# Designing a minibinder for ribonuclease VapC

The target, ribonuclease VapC from Devosia, poses a problem of mixed chemistry. The site sets leucine, isoleucine, alanine and methionine beside exposed backbone and acidic side chains. A binder has to cover the greasy groups without leaving polar ones cut off from water and short of a partner.

Target sequence: MIALDTNVLARLLVGDDEKQARAAQHLIAQHDSTDPIFVGREVIIELVWLLTARYEYPVDAVRAALDGLFMSANLAIEDEEMIKAAVYLAERTGADIADAIISAIAAQEGCAKIMTFDKDAAKRISGMELLA

Starting minibinder, 69 residues: MKLTVKEFMDRLKKFVKEKGVLFSFDEEKVRKKVEKIVEEDSESELEKLEAGMVAFHGPRYKEFFASLQ

Structure prediction before any mutation:
Amino acid sequence: MIALDTNVLARLLVGDDEKQARAAQHLIAQHDSTDPIFVGREVIIELVWLLTARYEYPVDAVRAALDGLFMSANLAIEDEEMIKAAVYLAERTGADIADAIISAIAAQEGCAKIMTFDKDAAKRISGMELLA
Amino acid sequence: MKLTVKEFMDRLKKFVKEKGVLFSFDEEKVRKKVEKIVEEDSESELEKLEAGMVAFHGPRYKEFFASLQ
């Protein structure tokens, strides 16, 4: 079983390098549910940040990209159901998608709270507390 | 919804076979989304399904969703 890093997914989704996008397409198409490609949860978090900050995707476009990944028979995404629930919660609350995933991971580990300097995250995510 | 879950999935699988799309979608996961669309008669959930399939599985899926209108 092989894995993808973030930039392979980014090339496929964004298509800003035609040669690399075609290479990503061909690699992914060679795999299916009997031999899926692993995508770590840390890659999903980095991808959200990359699409948002680097490529300036609106939140609906980031969500569509993630939903597409979740429907793939070619990928095995670590903690997929937890990540899907976090993305859904972010949609309902207006919270940042990456922050919602980070919060869900901490909750899965039994953490009482996450300390942050991010005022908006502390406001929108009940498990996050501002470190003044 | 105008289509049953079975009719939607049959049309989708026929489209995939006829157009030769590159990526496999997980039939069970897609069926679950379609079940929600049909049960709730939800245009917004249908739009979300289209956006996801187009974003990762390819822009040709726009043709499939247009054929449903």
């Amino acid at each position: 079983m092989i894995a993808l890093d973030t930039n392979v997914l980014a090339r496929l989704l964004v298509g800003d390098d035609e040669k690399q996008a075609r290479a990503a397409q061909h690699l992914i198409a060679q795999h299916d549910s009997t031999d899926p490609i692993f995508v770590g949860r840390e890659v999903i978090i980095e991808l959200v940040w990359l699409l948002t900050a680097r490529y300036e995707y609106p939140v609906d476009a980031v969500r569509a990209a993630l939903d597409g990944l979740f429907m793939s028979a070619n990928l095995a995404i670590e903690d997929e159901e937890m990540i899907k629930a976090a993305v859904y919660l972010a949609e309902r609350t207006g919270a940042d998608i990456a922050d919602a995933i980070i919060s869900a991971i901490a909750a899965q580990e039994g953490c009482a709270k996450i300390m942050t300097f991010d005022k908006d995250a502390a406001k929108r995510i009940s498990g996050m507390e501002l470190l003044a | 919804m105008k289509l049953t879950v079975k009719e939607f999935m049959d049309r989708l699988k026929k489209f995939v076979k006829e157009k030769g799309v590159l990526f496999s979608f997980d039939e069970e996961k897609v069926r679950k989304k379609v079940e929600k669309i049909v049960e709730e008669d939800s245009e917004s959930e249908l739009e979300k399904l289209e956006a996801g399939m187009v974003a990762f599985h390819g822009p040709r899926y726009k043709e499939f969703f247009a054929s449903l209108q």

All structures and outcomes here are computed predictions, untested by experiment. Each variant is made from the best design so far, the incumbent, and compared with it. Replacements always refer to the binder.

At the start, a binder loop places Phe23 against target Leu12, Gln25, Ile28 and Ala29. The binder's third helix sets Phe56 among target Leu12, Leu13, Gly68, Leu69, Ser72 and Leu75, while binder Val30, Lys33, Leu49 and Met53 gather around target Met71.

## The loop and the leucine pocket

What is D26E/F56W likely to do to binding?

Result: Likely diminish it greatly. Binder Glu26 keeps the loop's backbone hydrogen bond to target Met71. The bulkier Trp56 reaches target Leu9 and hydrogen-bonds to the Ala65 backbone, but leaves Ser72 and Leu75. Binder Phe23 shifts, and Met53 loses target Met71. The larger ring may disturb the fit, though neither replacement is tested alone.

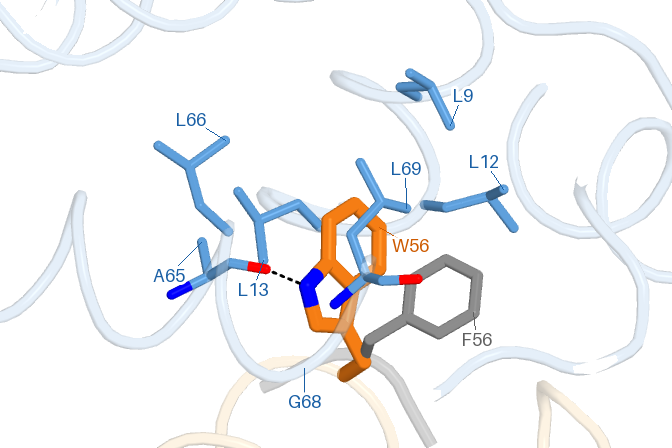
F56W near target Leu9, Leu13 and Ala65, with the old side chain gray, the new one orange and target residues blue. These views use one predicted model apiece and draw its polar contacts as dashes; the discussion ignores those that don't recur across predictions.

If the incumbent acquires F25L, which direction would binding move?

Result: Sharply upward, most likely, and this variant becomes the incumbent. Both phenylalanine and leucine at this loop position only graze target Met71 and Ala73, so contacts do not explain the gain. A smaller hydrophobic side chain might help the loop settle.

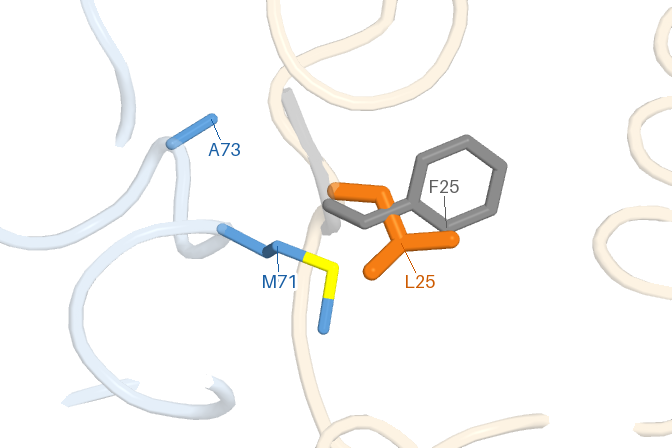
F25L beside target Met71 and Ala73.

Does L22M/F23M/A51Q affect how the binder binds the target?

Result: It seems to: predicted binding weakens. Binder Met22 adds contact with target Ala29, but Met23 loses target Leu12 and Ala29, and Gln51 in the third helix stays peripheral. New salt bridges form to target Arg63 and Asp67, while packing against target Met71 and Ala64 thins. The lost nonpolar contact may outweigh the new charge pairs.

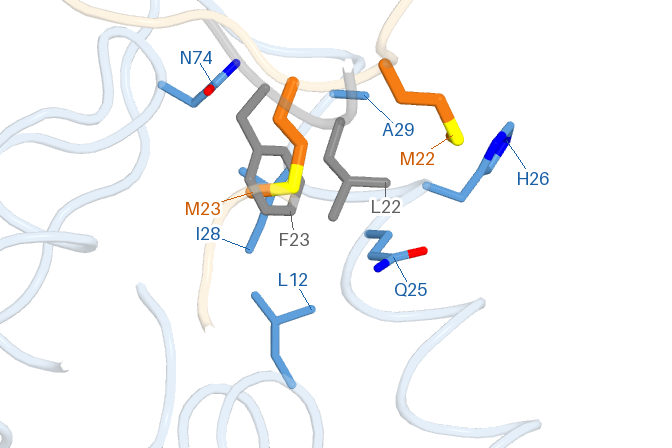
F23M and L22M near target Leu12, Gln25, Ile28 and Ala29.

What is F23W likely to do to binding?

Result: Likely reduce it severely. Binder Phe23 lies across target Leu12, Gln25, Ile28 and Ala29, whereas tryptophan finds no lasting contact. Binder Ser24 also loses its hydrogen bond to target Asn74, and Val30 leaves target Met71. The double ring appears too large for this patch.

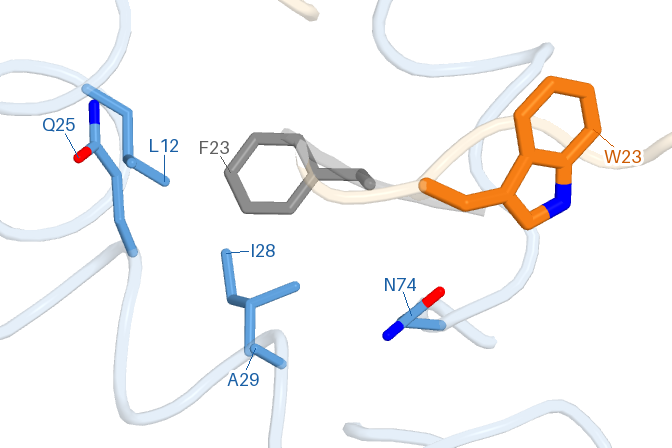
F23W with target Leu12, Gln25, Ile28, Ala29 and Asn74.

Should the incumbent acquire L22Y/A51K/F56L, which way would binding go?

Result: Downward, most likely. Binder Tyr22 only brushes target Gln25, where leucine rested, and Lys51 hardly engages target Ala64. Leu56 touches target Leu13 but gives up Leu12, Ser72 and Leu75, suggesting that it fills the pocket less fully than a ring does.

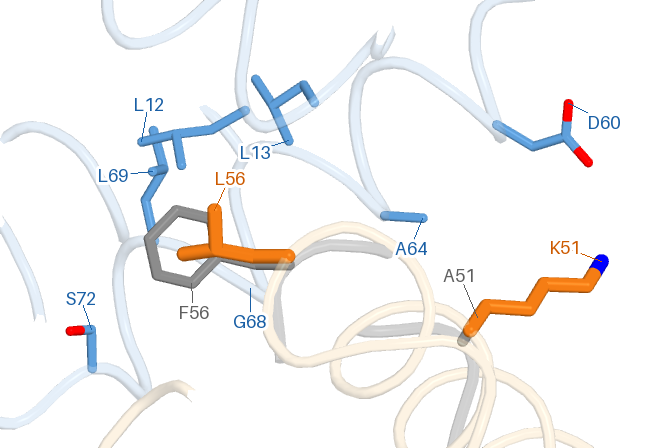
F56L and A51K near target Leu13, Ala64, Gly68 and Leu69.

Does S24W/K29R/F56L affect binding?

Result: It seems to: predicted binding weakens greatly, and no reliable bound arrangement emerges. In the incumbent, binder Ser24 makes backbone hydrogen bonds with target Ala73 and Asn74, while Lys29 bonds to the target's Phe70 backbone and pairs with its Glu80. Both change along with the pocket residue, so the cause is unresolved.

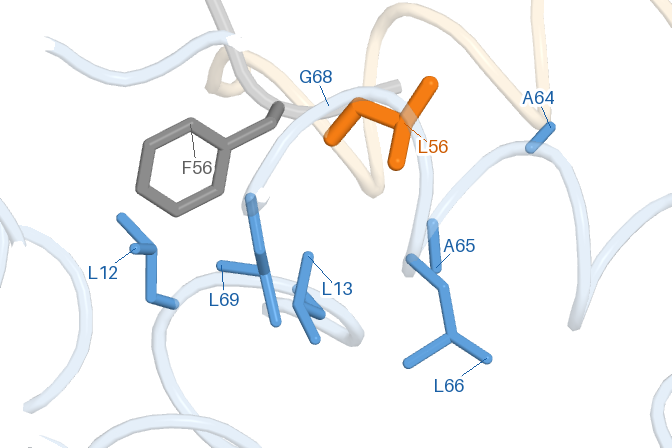
F56L among target Leu12, Leu13, Gly68 and Leu69.

What is G52W/F56I likely to do to binding?

Result: Likely diminish it greatly, leaving the binder's placement uncertain. Binder Gly52 sits just off target Ala64, Asp67, Gly68 and Met71, where tryptophan may lack room. The simultaneous loss of the Phe56 ring could also account for the drop.

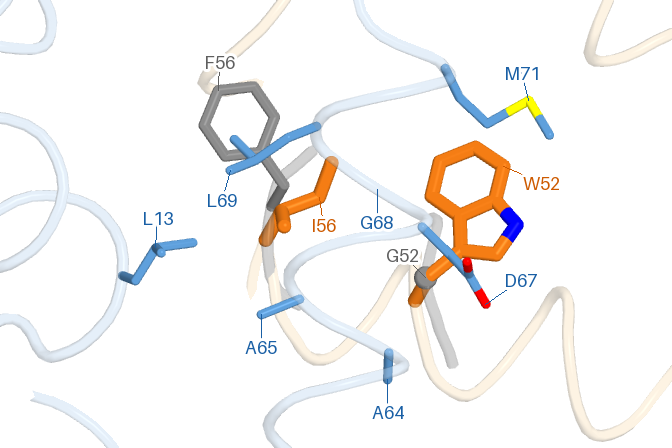
F56I and G52W near target Ala64, Asp67, Gly68 and Met71.

If the incumbent acquires F56I alone, where would binding move?

Result: Far downward, most likely. Isoleucine keeps target Gly68 and Leu69 and adds Leu13 and Ala65, but loses Leu12, Ser72 and Leu75. Hydrophobicity alone seems insufficient: a short, branched side chain cannot span the pocket as a flat ring does, and branching near the backbone also tends to suit helices less well.

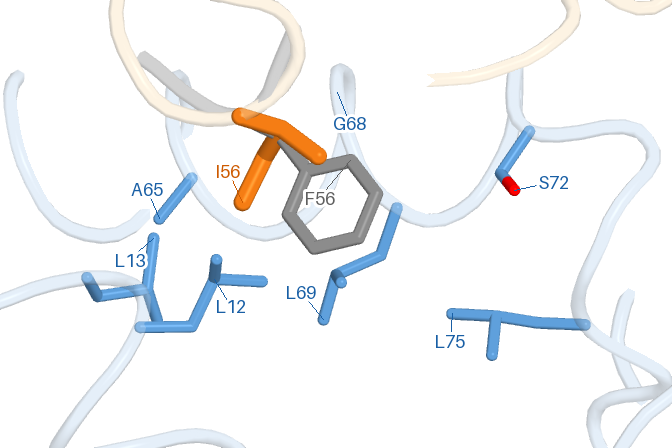
F56I with target Leu12, Leu13, Ala65, Ser72 and Leu75.

## The outer helices and the loop's backbone pairing

Does V5T/R60E affect how the binder binds?

Result: It seems to: predicted binding improves, and both replacements join F25L in the incumbent. These positions, in the binder's first and fourth helices, have no stable target contact before or after. An effect on the fold or overall charge is possible, but the contacts offer no explanation.

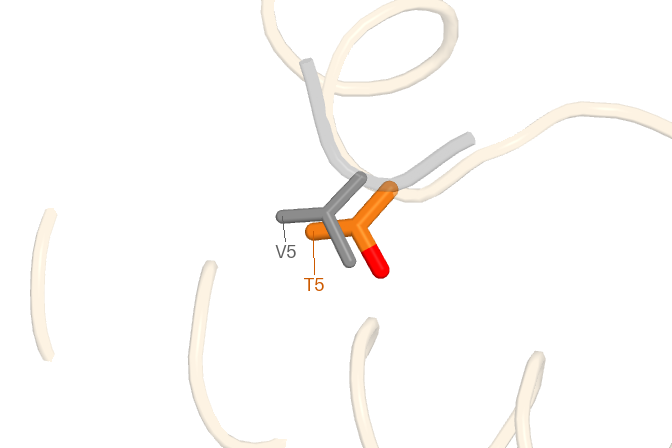
V5T, with no target residue close enough to be drawn.

What is F23L/D26M likely to do to binding?

Result: Likely lower it steeply, with no dependable model of the complex. In the incumbent, binder Phe23 covers the patch around target Ile28, and Asp26 pairs backbone to backbone with target Met71 while touching Ala73. Aspartate often stabilizes turns in ways methionine cannot, but its role is not isolated here.

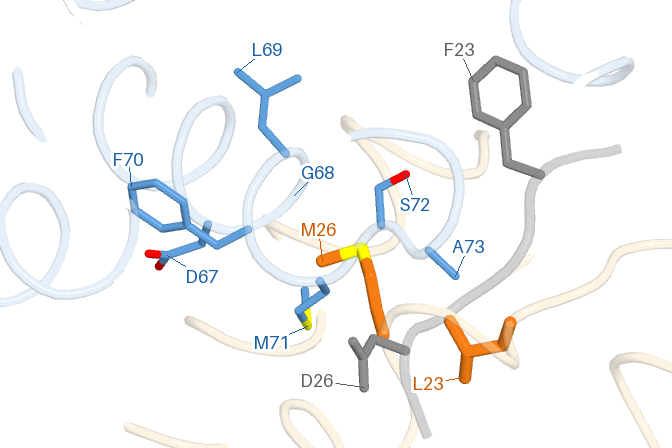
F23L and D26M laid onto the earlier design's pose, near target Met71, Ser72 and Ala73.

Were the incumbent to acquire F23L/H57F/Y61F, which direction would binding move?

Result: Upward, most likely, and all three replacements are carried forward. Binder Leu23 retains target Gln25, Ile28 and Ala29 but releases Leu12. In the third helix, His57 hydrogen-bonds to the target's Gly68 backbone, whereas Phe57 lies against target Met71 and Ser72. Binder position 61 stays off the interface. Extra nonpolar cover for the methionine may help, though no single replacement can take the credit.

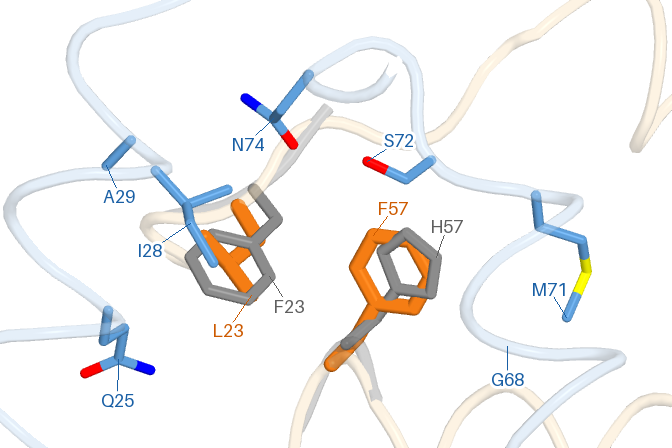
F23L and H57F with target Gln25, Ile28, Ala29, Met71 and Ser72.

Does S24I/L25Q/F57M affect binding?

Result: It seems to: predicted binding weakens markedly, and the binder cannot be placed with confidence. The variant puts a branched residue where binder Ser24 pairs with the target's Ala73 backbone, makes binder Leu25 polar, and removes the ring beside target Met71. Any of these could contribute.

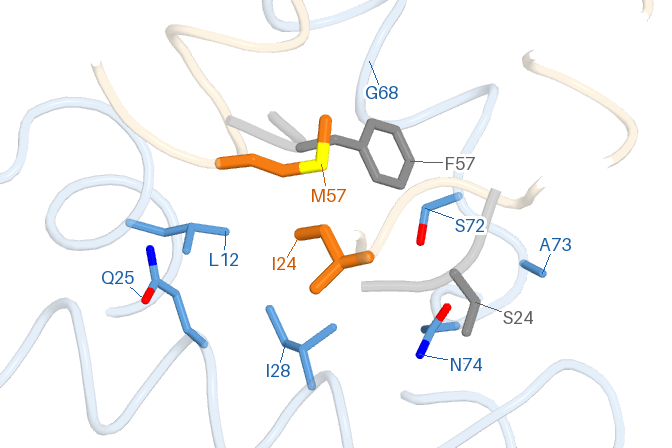
S24I and F57M near target Ser72, Ala73 and Asn74.

## Around target Met71 and the acidic rim

What is V30E/K48S likely to do to binding?

Result: Likely diminish it greatly. Binder Glu30, in the second helix, still meets target Met71, but brings a charge to a greasy contact. Ser48 loses the lysine's salt bridge to target Glu91 and only skims Asp67. Both replacements make the binder more negative near an acidic surface, a plausible penalty.

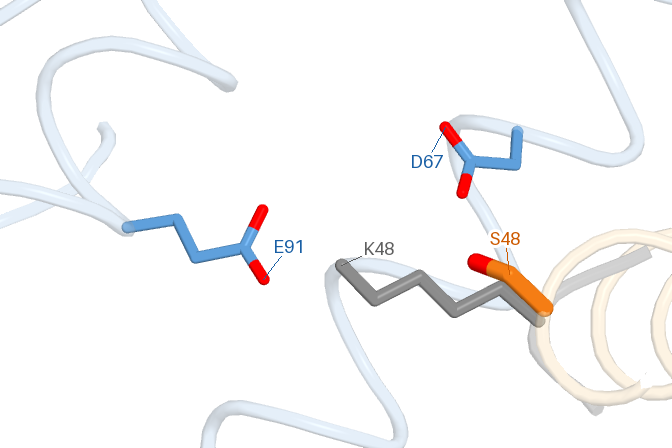
K48S with target Asp67 and Glu91.

If the incumbent acquires K33R/F57A, which way would binding move?

Result: Downward, most likely. Binder Arg33 trades contact with target Met71 for a salt bridge to Asp67, and Ala57 no longer holds any target contact. Binder Val30 and Met53 also leave target Met71, and Ala55 leaves target Ala64. A new charge pair again appears not to repay lost packing.

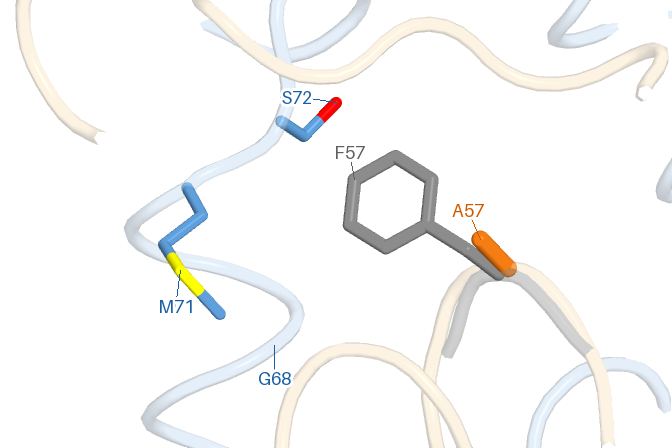
F57A beside target Gly68, Met71 and Ser72.

## The nonpolar patches and their edges

Does L23Y/A51G/F56Y affect how the binder binds?

Result: It seems to: predicted binding weakens. Binder Tyr23 gains target Leu12 but loses Ala29, while Tyr56 adds a hydrogen bond to target Ser72 and loses Leu13. Binder Gly51 stays marginal. Burying hydroxyl groups may cost more than the bond returns, and glycine may loosen the helix.

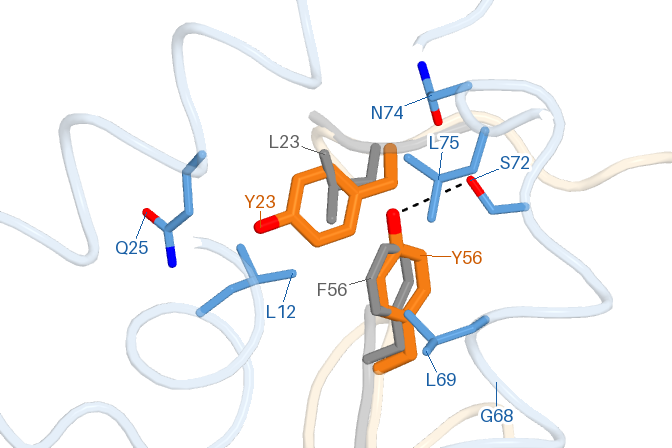
F56Y and L23Y near target Leu12, Gln25, Leu69 and Ser72.

What is L22R/L25R/K48E likely to do to binding?

Result: Likely reduce it severely, with no trustworthy bound structure. Two binder loop leucines become charged, including Leu22, which rests on target Gln25. Glutamate also replaces the lysine paired with target Glu91, potentially turning attraction into repulsion. Their separate effects are unknown.

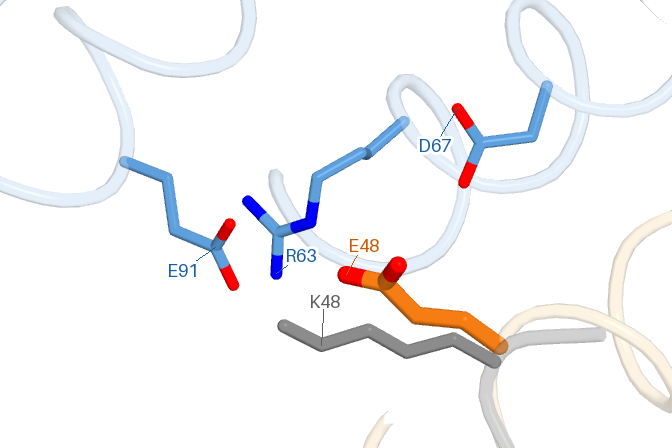
K48E laid onto the earlier design's pose, with target Arg63, Asp67 and Glu91.

Should the incumbent acquire L23I/A51L/M53A, where would binding go?

Result: Sharply downward, most likely. Binder Ile23 exchanges target Ala29 for Leu12, Leu51 scarcely reaches target Ala64, and Ala53 gives up most of the methionine's contact with target Met71. Uncovering that residue is a reasonable suspect, though the other replacements may matter too.

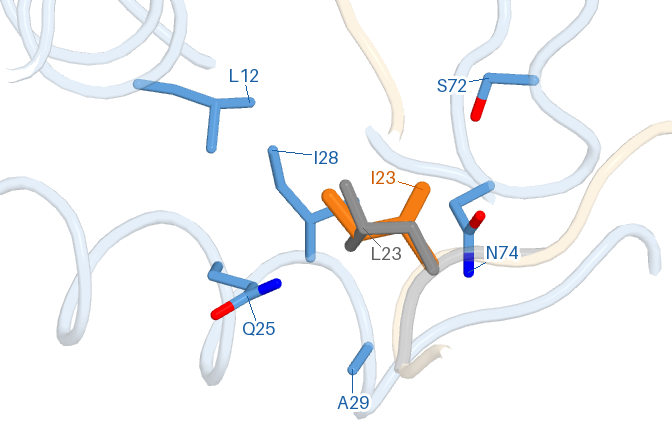
L23I with target Leu12, Gln25, Ile28 and Ala29.

Does T5V/L23F/F61Y, which restores three starting residues, affect binding?

Result: It seems to: predicted binding weakens. Binder Phe23 regains target Leu12, but Phe56 loses target Leu13, and binder positions 5 and 61 remain out of contact. At least one of the incumbent's three residues appears useful, but the contacts do not say which.

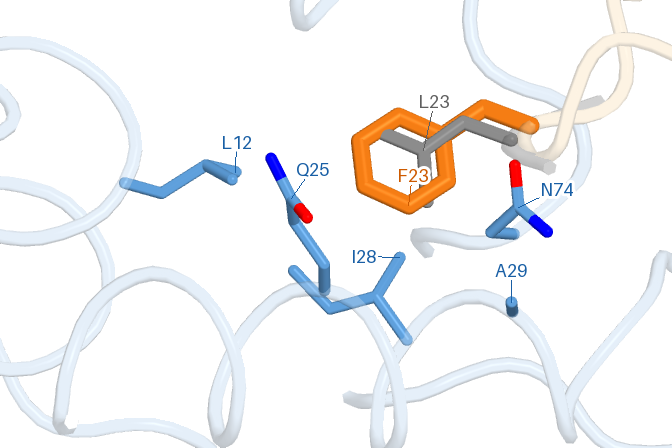
L23F near target Leu12, Gln25, Ile28 and Ala29.

What is V30A/F56M likely to do to binding?

Result: Likely diminish it. Binder Ala30 falls short of target Met71, and Met56 keeps target Leu12, Gly68 and Leu69 while losing Leu13, Ser72 and Leu75. An added hydrogen bond from binder Ser24 to target Asn74 apparently cannot offset thinner packing at both sites.

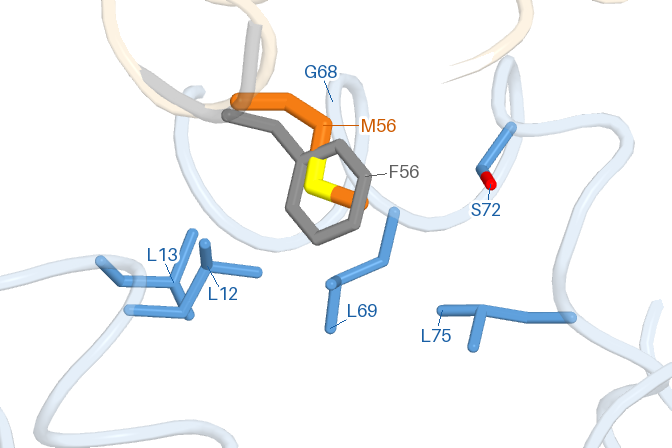
F56M among target Leu12, Leu13, Gly68, Leu69, Ser72 and Leu75.

## The whole interface

The best design carries V5T/F23L/F25L/H57F/R60E/Y61F. Its interface is modelled with confidence, and it is predicted to bind far better than the start.

Final sequence: MKLTTKEFMDRLKKFVKEKGVLLSLDEEKVRKKVEKIVEEDSESELEKLEAGMVAFFGPEFKEFFASLQ

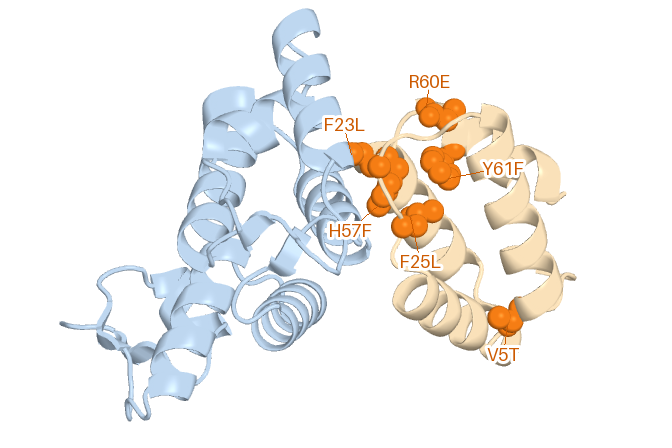
The final complex, with the target pale blue, the binder pale orange and side chains that differ from the start as orange spheres.

The predictions favor phenylalanine at binder position 56, spanning the target's leucine pocket. Every variant that changes it fares worse, although only isoleucine is tested alone. They also favor nonpolar cover for target Met71, supplied by binder Val30, Leu49, Met53, Phe57 and the side chain of Lys33.

In the binder loop, the favored residues are leucine at 25, the only gain traced to a single replacement, and leucine or phenylalanine at 23, facing target Ile28 and Ala29. The best design keeps binder Ser24 and Asp26 paired with the target backbone, and binder Lys29 and Lys48 opposite target Glu80 and Glu91.

The predictions argue against tryptophan at binder position 23 and isoleucine at 56. Less directly, since those replacements come in groups, they discourage crowding binder Gly52, removing the positive charge at 48, charging or shrinking the hydrophobic residues around target Met71, and trading broad nonpolar contact for an extra hydrogen bond or salt bridge.